Q: The target is a plastocyanin/azurin family copper-binding protein from Halobacteria.

Target sequence: MAQETVKMEEYSFDPVRKTVSPDTAVVWKNVGSASHVVDSVQFHDVADQWQLRTQVLRSGDSAVYEFSEEGIYEYYCGLQGEDMCGVVLVGDVSLSKRLPCE

Starting nanobody, numbered sequentially: QVQLQESGGGLVQAGGSLRLSCAASEHINNIIVIGWFRQAPGKEREFVAAIHLFEDSKYYADSVKGRFTISRDNAKRTQYLQMSSLKPEDTAVYYCAASQIFSPDYDPSTYNYWGQGTQVTVSS

Predicted complex (target, then binder):
């Protein structure tokens, strides 16, 4: 299974938009000092419904989600609010609409 | 419900070796870390060793570095703790654990899945 990393900085995910192939594990790593969570959400009707709610990720912590299906998977940090958000784009998909954090 | 089951504990003389095994009853989605903790009577549960499954990196408590080796067999969903040069201070119940969160402070409260424990007793 391929793997990719998204960094959680103080108030942002880096990158905000992450494109991966199907059967990719995405690891969120908290490289900042603040605590974060990764909460699944559907900001746009074109995005897919999915289920992720991590425990609190303190500085240096990481969590993973294994993506198997093509789709648009939006999320945010429930501790910071929707101004800290991101999307994983799995496969040959795109999101033309803006995220709340853009 | 996923269950972890340890085996391989027992009584051994100081300087001896034991190999602990931990098997999962079924696949667990989104596990990022597997590891071992131990608890001696009257003490808090303490970290022993862990493997980060996506970085393929291994971590050890200072008290066991050079003596213990953690490993896994992905096909069998089984992890192992090879313990060598055992000391009476290693006497404890050893617990297998897994988590969807990796924490570099190895806090037991971040672990989602636990075995029931296996007793290791090291006699002098």
């Amino acid at each position: 299974m391929a793997q990719e990393t998204v960094k959680m900085e103080e108030y942002s995910f880096d990158p905000v938009r992450k494109t991966v192939s199907p059967d990719t594990a995405v690891v969120w790593k908290n490289v900042g000092s603040a605590s974060h969570v990764v909460d699944s959400v559907q900001f746009h009707d074109v995005a897919d419904q999915w289920q992720l709610r991590t425990q609190v990720l303190r500085s240096g912590d990481s969590a993973v989600y294994e993506f198997s299906e093509e789709g648009i998977y939006e999320y945010y940090c429930g501790l910071q609010g929707e101004d800290m958000c991101g999307v994983v784009l799995v496969g040959d998909v795109s999101l033309s609409k803006r995220l709340p954090c853009e | 419900q996923v269950q972890l089951q340890e085996s391989g504990g027992g009584l051994v003389q100081a300087g001896g070796s034991l190999r602990l095994s931990c098997a999962a009853s079924e696949h667990i989605n989104n596990i990022i870390v597997i590891g071992w903790f131990r608890q001696a009577p009257g003490k808090e549960r303490e970290f022993v060793a862990a493997i980060h499954l996506f970085e393929d990196s291994k971590y050890y408590a200072d008290s066991v570095k050079g003596r213990f080796t953690i490993s896994r067999d992905n096909a069998k969903r089984t992890q192992y703790l090879q313990m060598s040069s055992l000391k009476p201070e290693d006497t404890a119940v050893y617990y297998c654990a897994a988590s969807q969160i990796f924490s570099p402070d190895y806090d037991p409260s971040t672990y989602n899945y636990w075995g029931q424990g296996t007793q290791v007793t090291v006699s002098s």

A: All structures and binding outcomes here are predictions, with no measured affinities behind them.

Q: What does the first trial, H52Y/F54L in CDR2, do?

A: It is predicted to bind more weakly. The binder's F54 lies against the target's Q3, A25, V27 and V64. Leucine loses A25 and the backbone hydrogen bond to Q3, while position 52 trades a faint contact with S62 for one with V27. Either swap could be responsible.

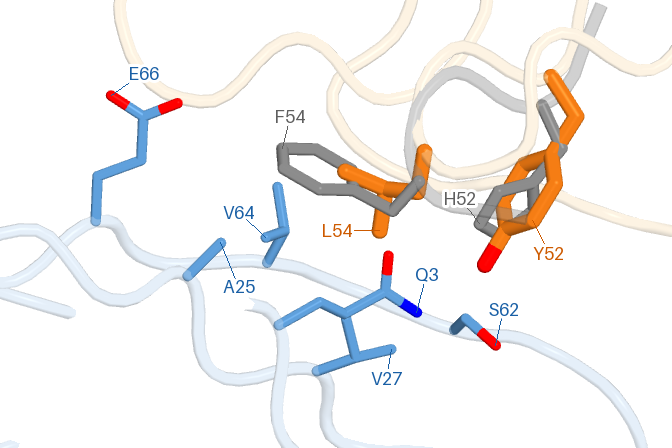
H52Y/F54L near target Q3, A25, V27, S62 and V64, with old side chains gray, new ones orange and target residues blue. Here and below, any dashes link polar atoms that lie close in one sampled model; the text counts only contacts that most of the models share.

Q: And P104A in CDR3?

A: Tighter binding is predicted, so this becomes the parent sequence. Proline rests on the target's G60 and D61, whereas alanine only grazes D61. The binder's N30 loses contact with target V64, but its Q100 gains a backbone-to-backbone hydrogen bond there. Removing the rigid proline may let CDR3 settle along that strand.

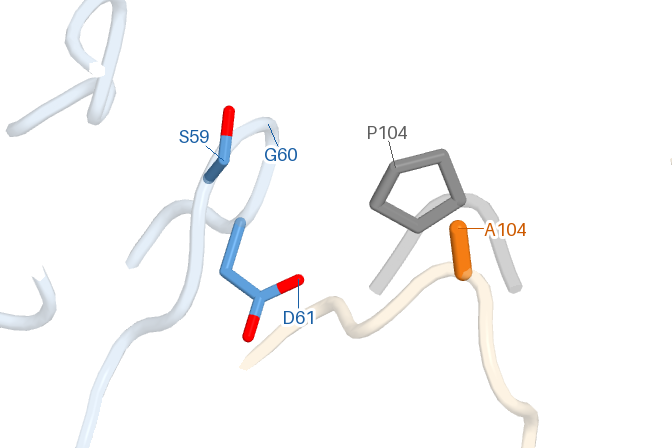
P104A beside target S59, G60 and D61.

Q: How does F54K/S103A fare?

A: It is predicted to bind more weakly than the parent sequence. Lysine keeps the contacts with target Q3 and V27 but loses A25 and V64, and alanine cannot make serine's hydrogen bond to target D61. New contacts from the binder's I32 and A104 apparently do not compensate.

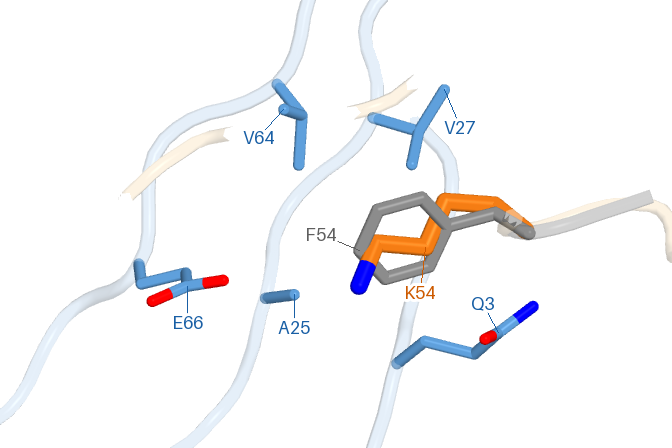
F54K among target Q3, A25, V27 and V64.

Q: What about F54I alone?

A: Predicted binding is far weaker. Isoleucine also holds on to target Q3 and V27 while losing A25 and V64, though the binder's I32 now reaches V27. Hydrophobicity alone seems insufficient: phenylalanine's broad ring probably spans these strand residues as a shorter, branched chain cannot.

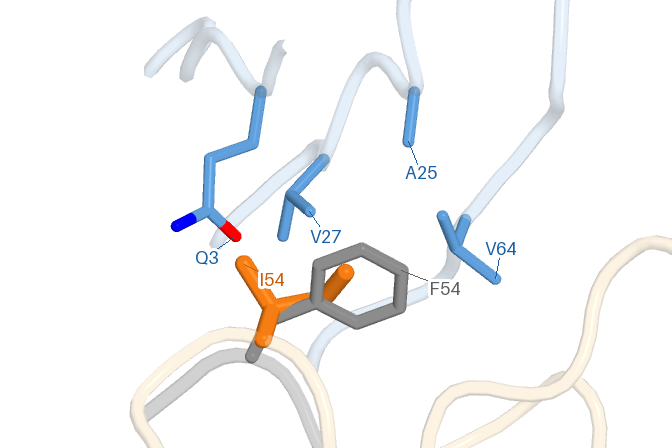
F54I with target Q3, A25, V27 and V64.

Q: What comes of N29P/I101T?

A: Predicted binding is about the same, and the parent sequence stays. Position 29 in CDR1 just brushes target E66 either way. In CDR3, I101 sits against the target's loop residues T54, Q55 and L57. Threonine keeps only L57, which may be the contact that matters most.

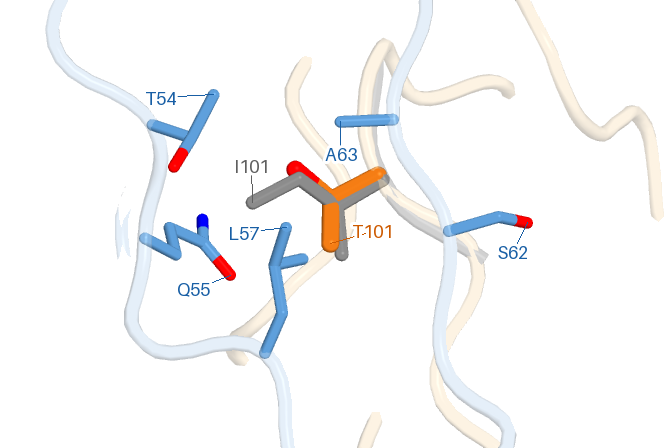
I101T near target T54, Q55 and L57.

Q: Does N112D in CDR3 change anything?

A: The design is expected to bind about as tightly as before, and the swap is not kept. Both side chains merely skim target Q55, so the added charge probably has little to act on. A new backbone hydrogen bond from binder A104 to target D61 brings no evident benefit.

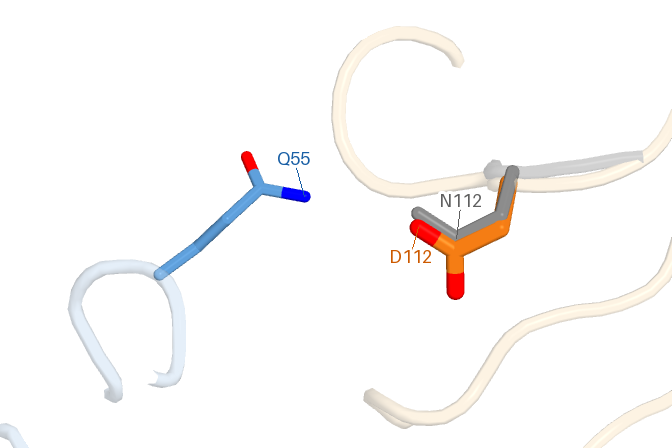
N112D next to target Q55.

Q: What happens with F54Q/F102S?

A: The prediction is much weaker binding, with no reliable placement on the target. The pair removes the ring at 54 and another at 102, whose backbone bonds to that of target S62. Serine could in principle keep that bond, and its effect cannot be separated from glutamine's.

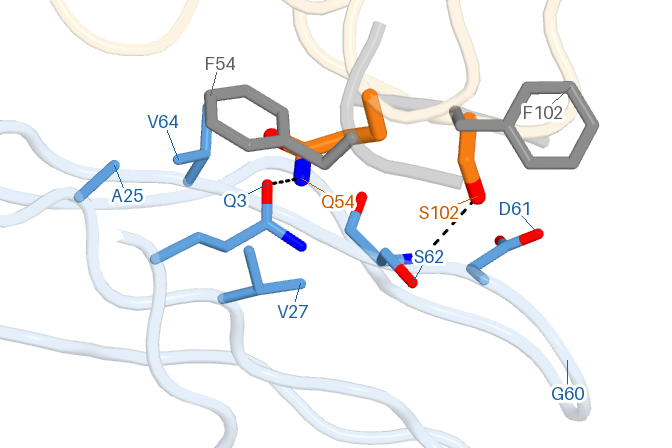
F54Q/F102S with target Q3, A25, V27, D61, S62 and V64.

Q: And I31N/Q100Y?

A: This variant is predicted to bind far more weakly, and its position is uncertain. In the parent sequence, I31 of CDR1 lightly touches target V64 and E66, while Q100 lies against V64 and hydrogen-bonds to its backbone. Tyrosine might fit poorly there, or asparagine might unsettle CDR1.

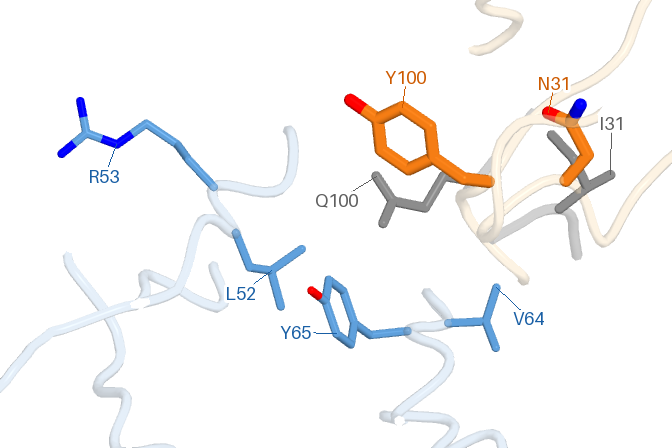
I31N/Q100Y laid onto the parent sequence's pose, near target L52, R53, V64 and Y65.

Q: How about F54L/S103N?

A: Much weaker binding is predicted, and no trustworthy complex emerges. The swaps disturb both the ring's packing at 54 and the serine that bonds to target D61. That fits the other losses at 54, although asparagine may contribute.

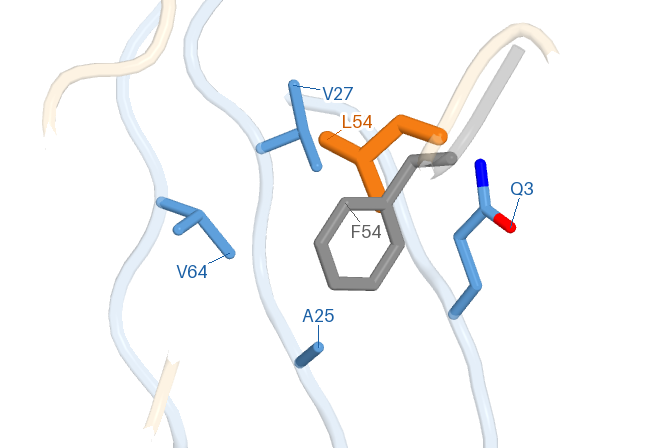
F54L laid onto the parent sequence's pose, by target Q3, A25, V27 and V64.

Q: What does H52F/E55I do in CDR2?

A: It is predicted to bind far more weakly, without a dependable binding position. In the parent sequence, H52 hydrogen-bonds to target S62 and E55 forms a salt bridge with target K29. Nonpolar side chains can do neither, which plausibly explains the loss.

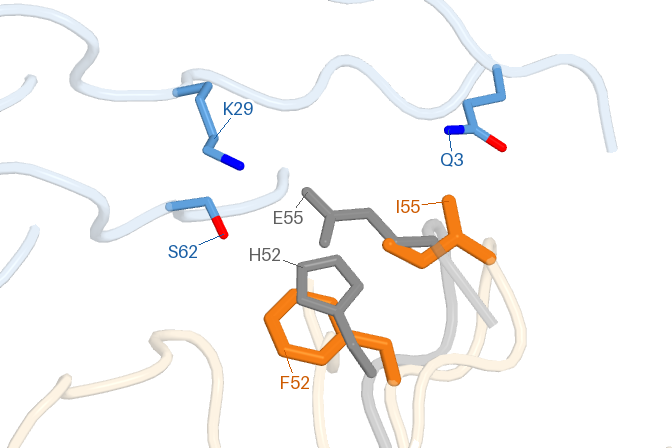
H52F/E55I laid onto the parent sequence's pose, near target Q3, K29 and S62.

Q: And I101N by itself?

A: Predicted binding becomes far weaker, and the nanobody cannot be placed with confidence. Isoleucine covers target T54, Q55 and L57. Threonine, tolerated alongside N29P, retains a branched shape and a methyl group. Asparagine offers a polar amide, likely a poor neighbour for L57.

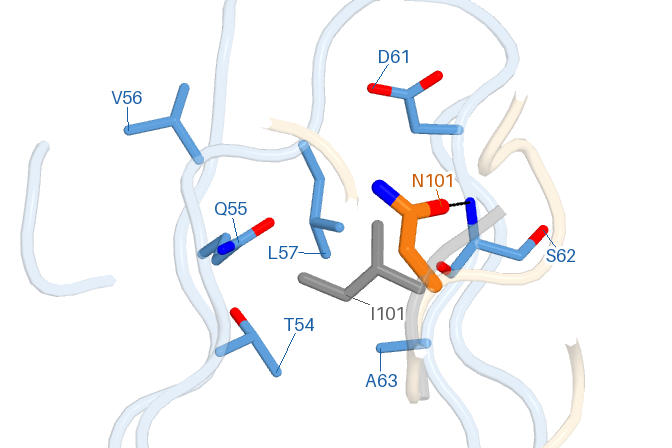
I101N near target T54, Q55, L57 and A63.

Q: Where does Q100I/S103H land?

A: It is expected to bind much more weakly. Isoleucine loses glutamine's hydrogen bonds to target V64 and makes only glancing contact with that strand, although binder N30 regains V64. Histidine still bonds to target D61 and also packs against it. Suspicion falls on position 100, but neither swap is isolated.

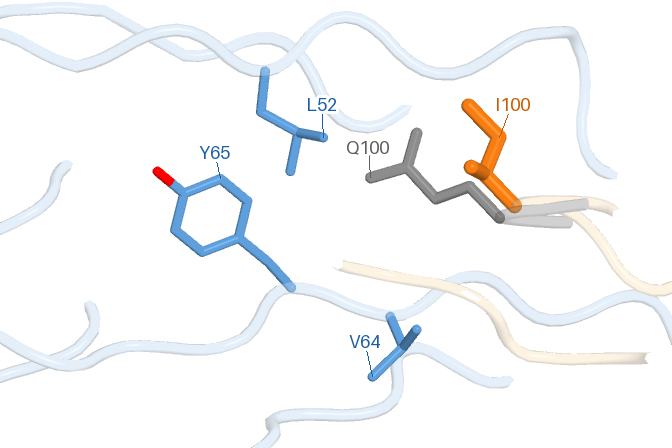
Q100I beside target L52, V64 and Y65.

Q: What about I31V/Y106F?

A: This pair is predicted to bind more tightly and is carried forward. Valine grazes target V64 and E66 just as isoleucine does, and position 106 in CDR3 has no lasting target contact with either ring. The contacts do not explain the gain.

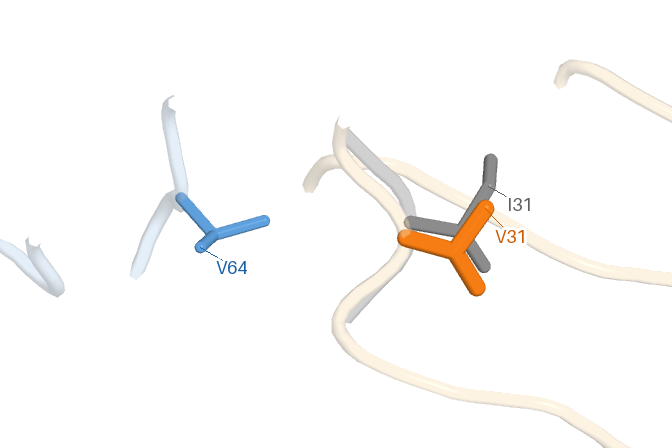
I31V near target V64.

Q: And D107P/T110N in CDR3?

A: Tighter binding is predicted, making this the parent sequence. Proline comes just within reach of target R58, which aspartate does not steadily touch, and position 110 skims target Q55 before and after. Proline might stiffen the loop usefully, but such small contact changes credit neither swap.

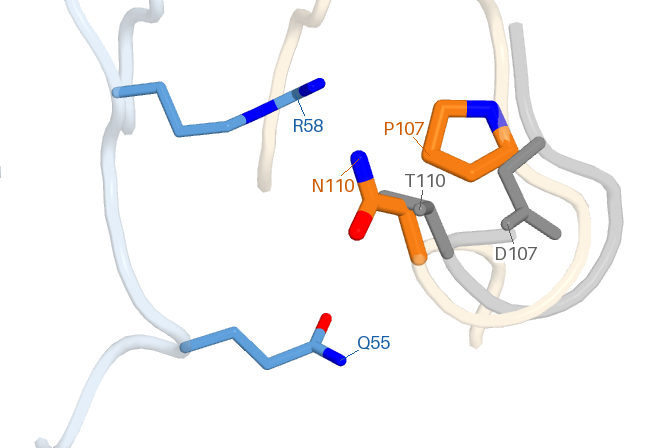
D107P/T110N by target Q55 and R58.

Q: How does N30R/S103K do?

A: It is predicted to bind far more weakly. Arginine forms a salt bridge with target E66, and lysine forms one with D61 while reaching Q55 and V56. However, N30's packing on target Y65 and its backbone-mediated bonds with E66 vanish. Binder Q100 also loosens its hold on target V64, and binder S109 loses its bond to Q55. Despite other new contacts, the long side chains seem to disturb the fit.

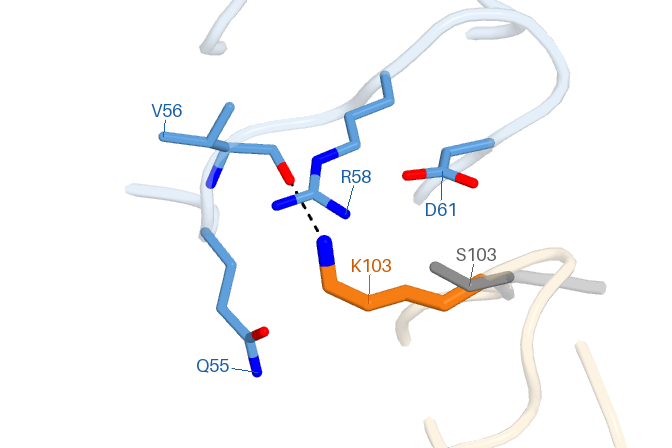
S103K with target Q55, V56, R58 and D61.

Q: What follows from D105F in CDR3?

A: Weaker binding is predicted. Aspartate forms a salt bridge with R58 in a target loop, while phenylalanine finds no steady partner. Packing by the binder's I32 and I101 shifts a little, but the lost charge pair is the likeliest cause.

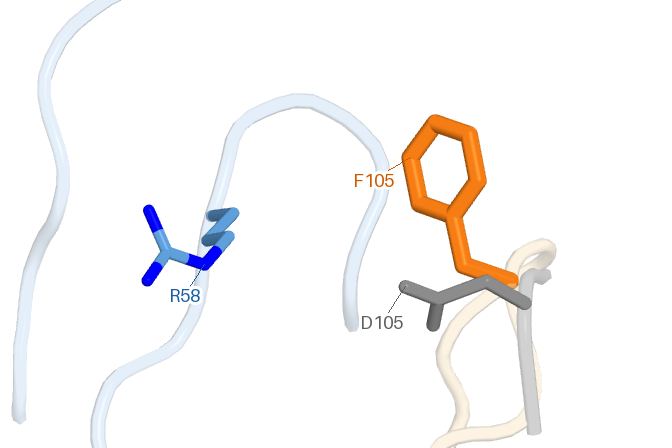
D105F near target R58.

Q: And N30L in CDR1?

A: It is predicted to bind more weakly. Leucine touches target M1, A25 and E66 but gives up Y65 and the hydrogen bonds with E66. As in the arginine variant, binder Q100 loses packing and a hydrogen bond at target V64. Asparagine's compact amide may help align both loops on this strand.

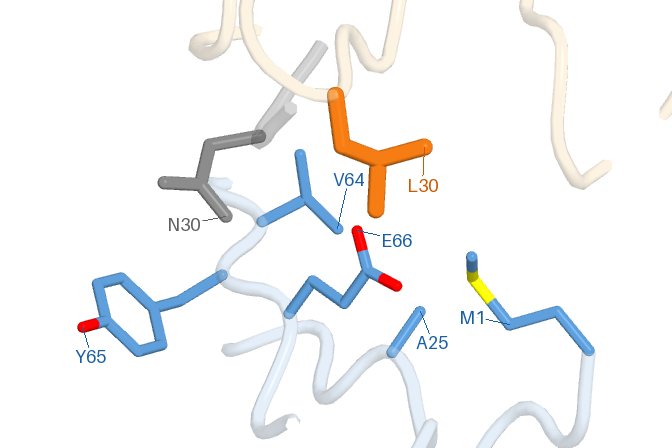
N30L among target M1, A25, V64, Y65 and E66.

Q: Which design is best overall?

A: The one carrying I31V/P104A/Y106F/D107P/T110N, which has a confidently modelled interface and is predicted to bind far more tightly than the start.

Final sequence: QVQLQESGGGLVQAGGSLRLSCAASEHINNVIVIGWFRQAPGKEREFVAAIHLFEDSKYYADSVKGRFTISRDNAKRTQYLQMSSLKPEDTAVYYCAASQIFSADFPPSNYNYWGQGTQVTVSS

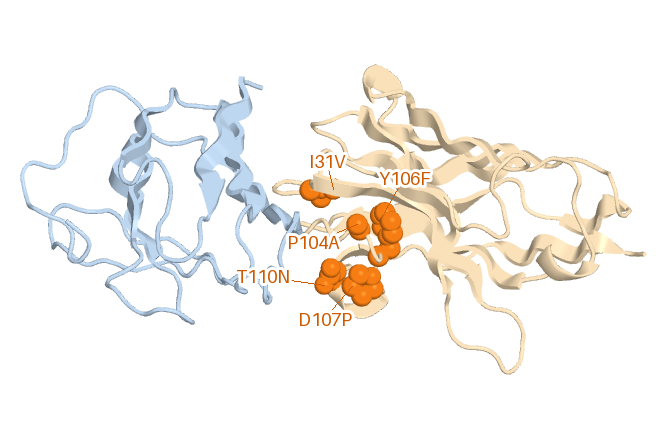
The final complex, with the target pale blue, the binder pale orange and side chains that differ from the start as orange spheres.

Q: What does this target want from a binder?

A: The predictions favor a close fit along the target strand from D61 to E66. The binder's Q100 and F102 pair with the backbone of V64 and S62, I32 packs on those same residues, and N30 and H27 hydrogen-bond to E66. Small S103 bonds to target D61, and alanine is preferred to proline at 104.

Beside that strand, they favor an aromatic ring at binder position 54 over target Q3, A25, V27 and V64, a branched, at least partly nonpolar side chain at 101 against L57, and an acid at 105 facing R58.

They disfavor losing the ring at 54, asparagine at 101 and nonpolar replacements at 30 or 105. Paired swaps also caution against replacing Q100, making both 52 and 55 nonpolar, or placing long basic residues at both 30 and 103. The predicted gains come from positions at the margins of the interface, with its central side chains left intact.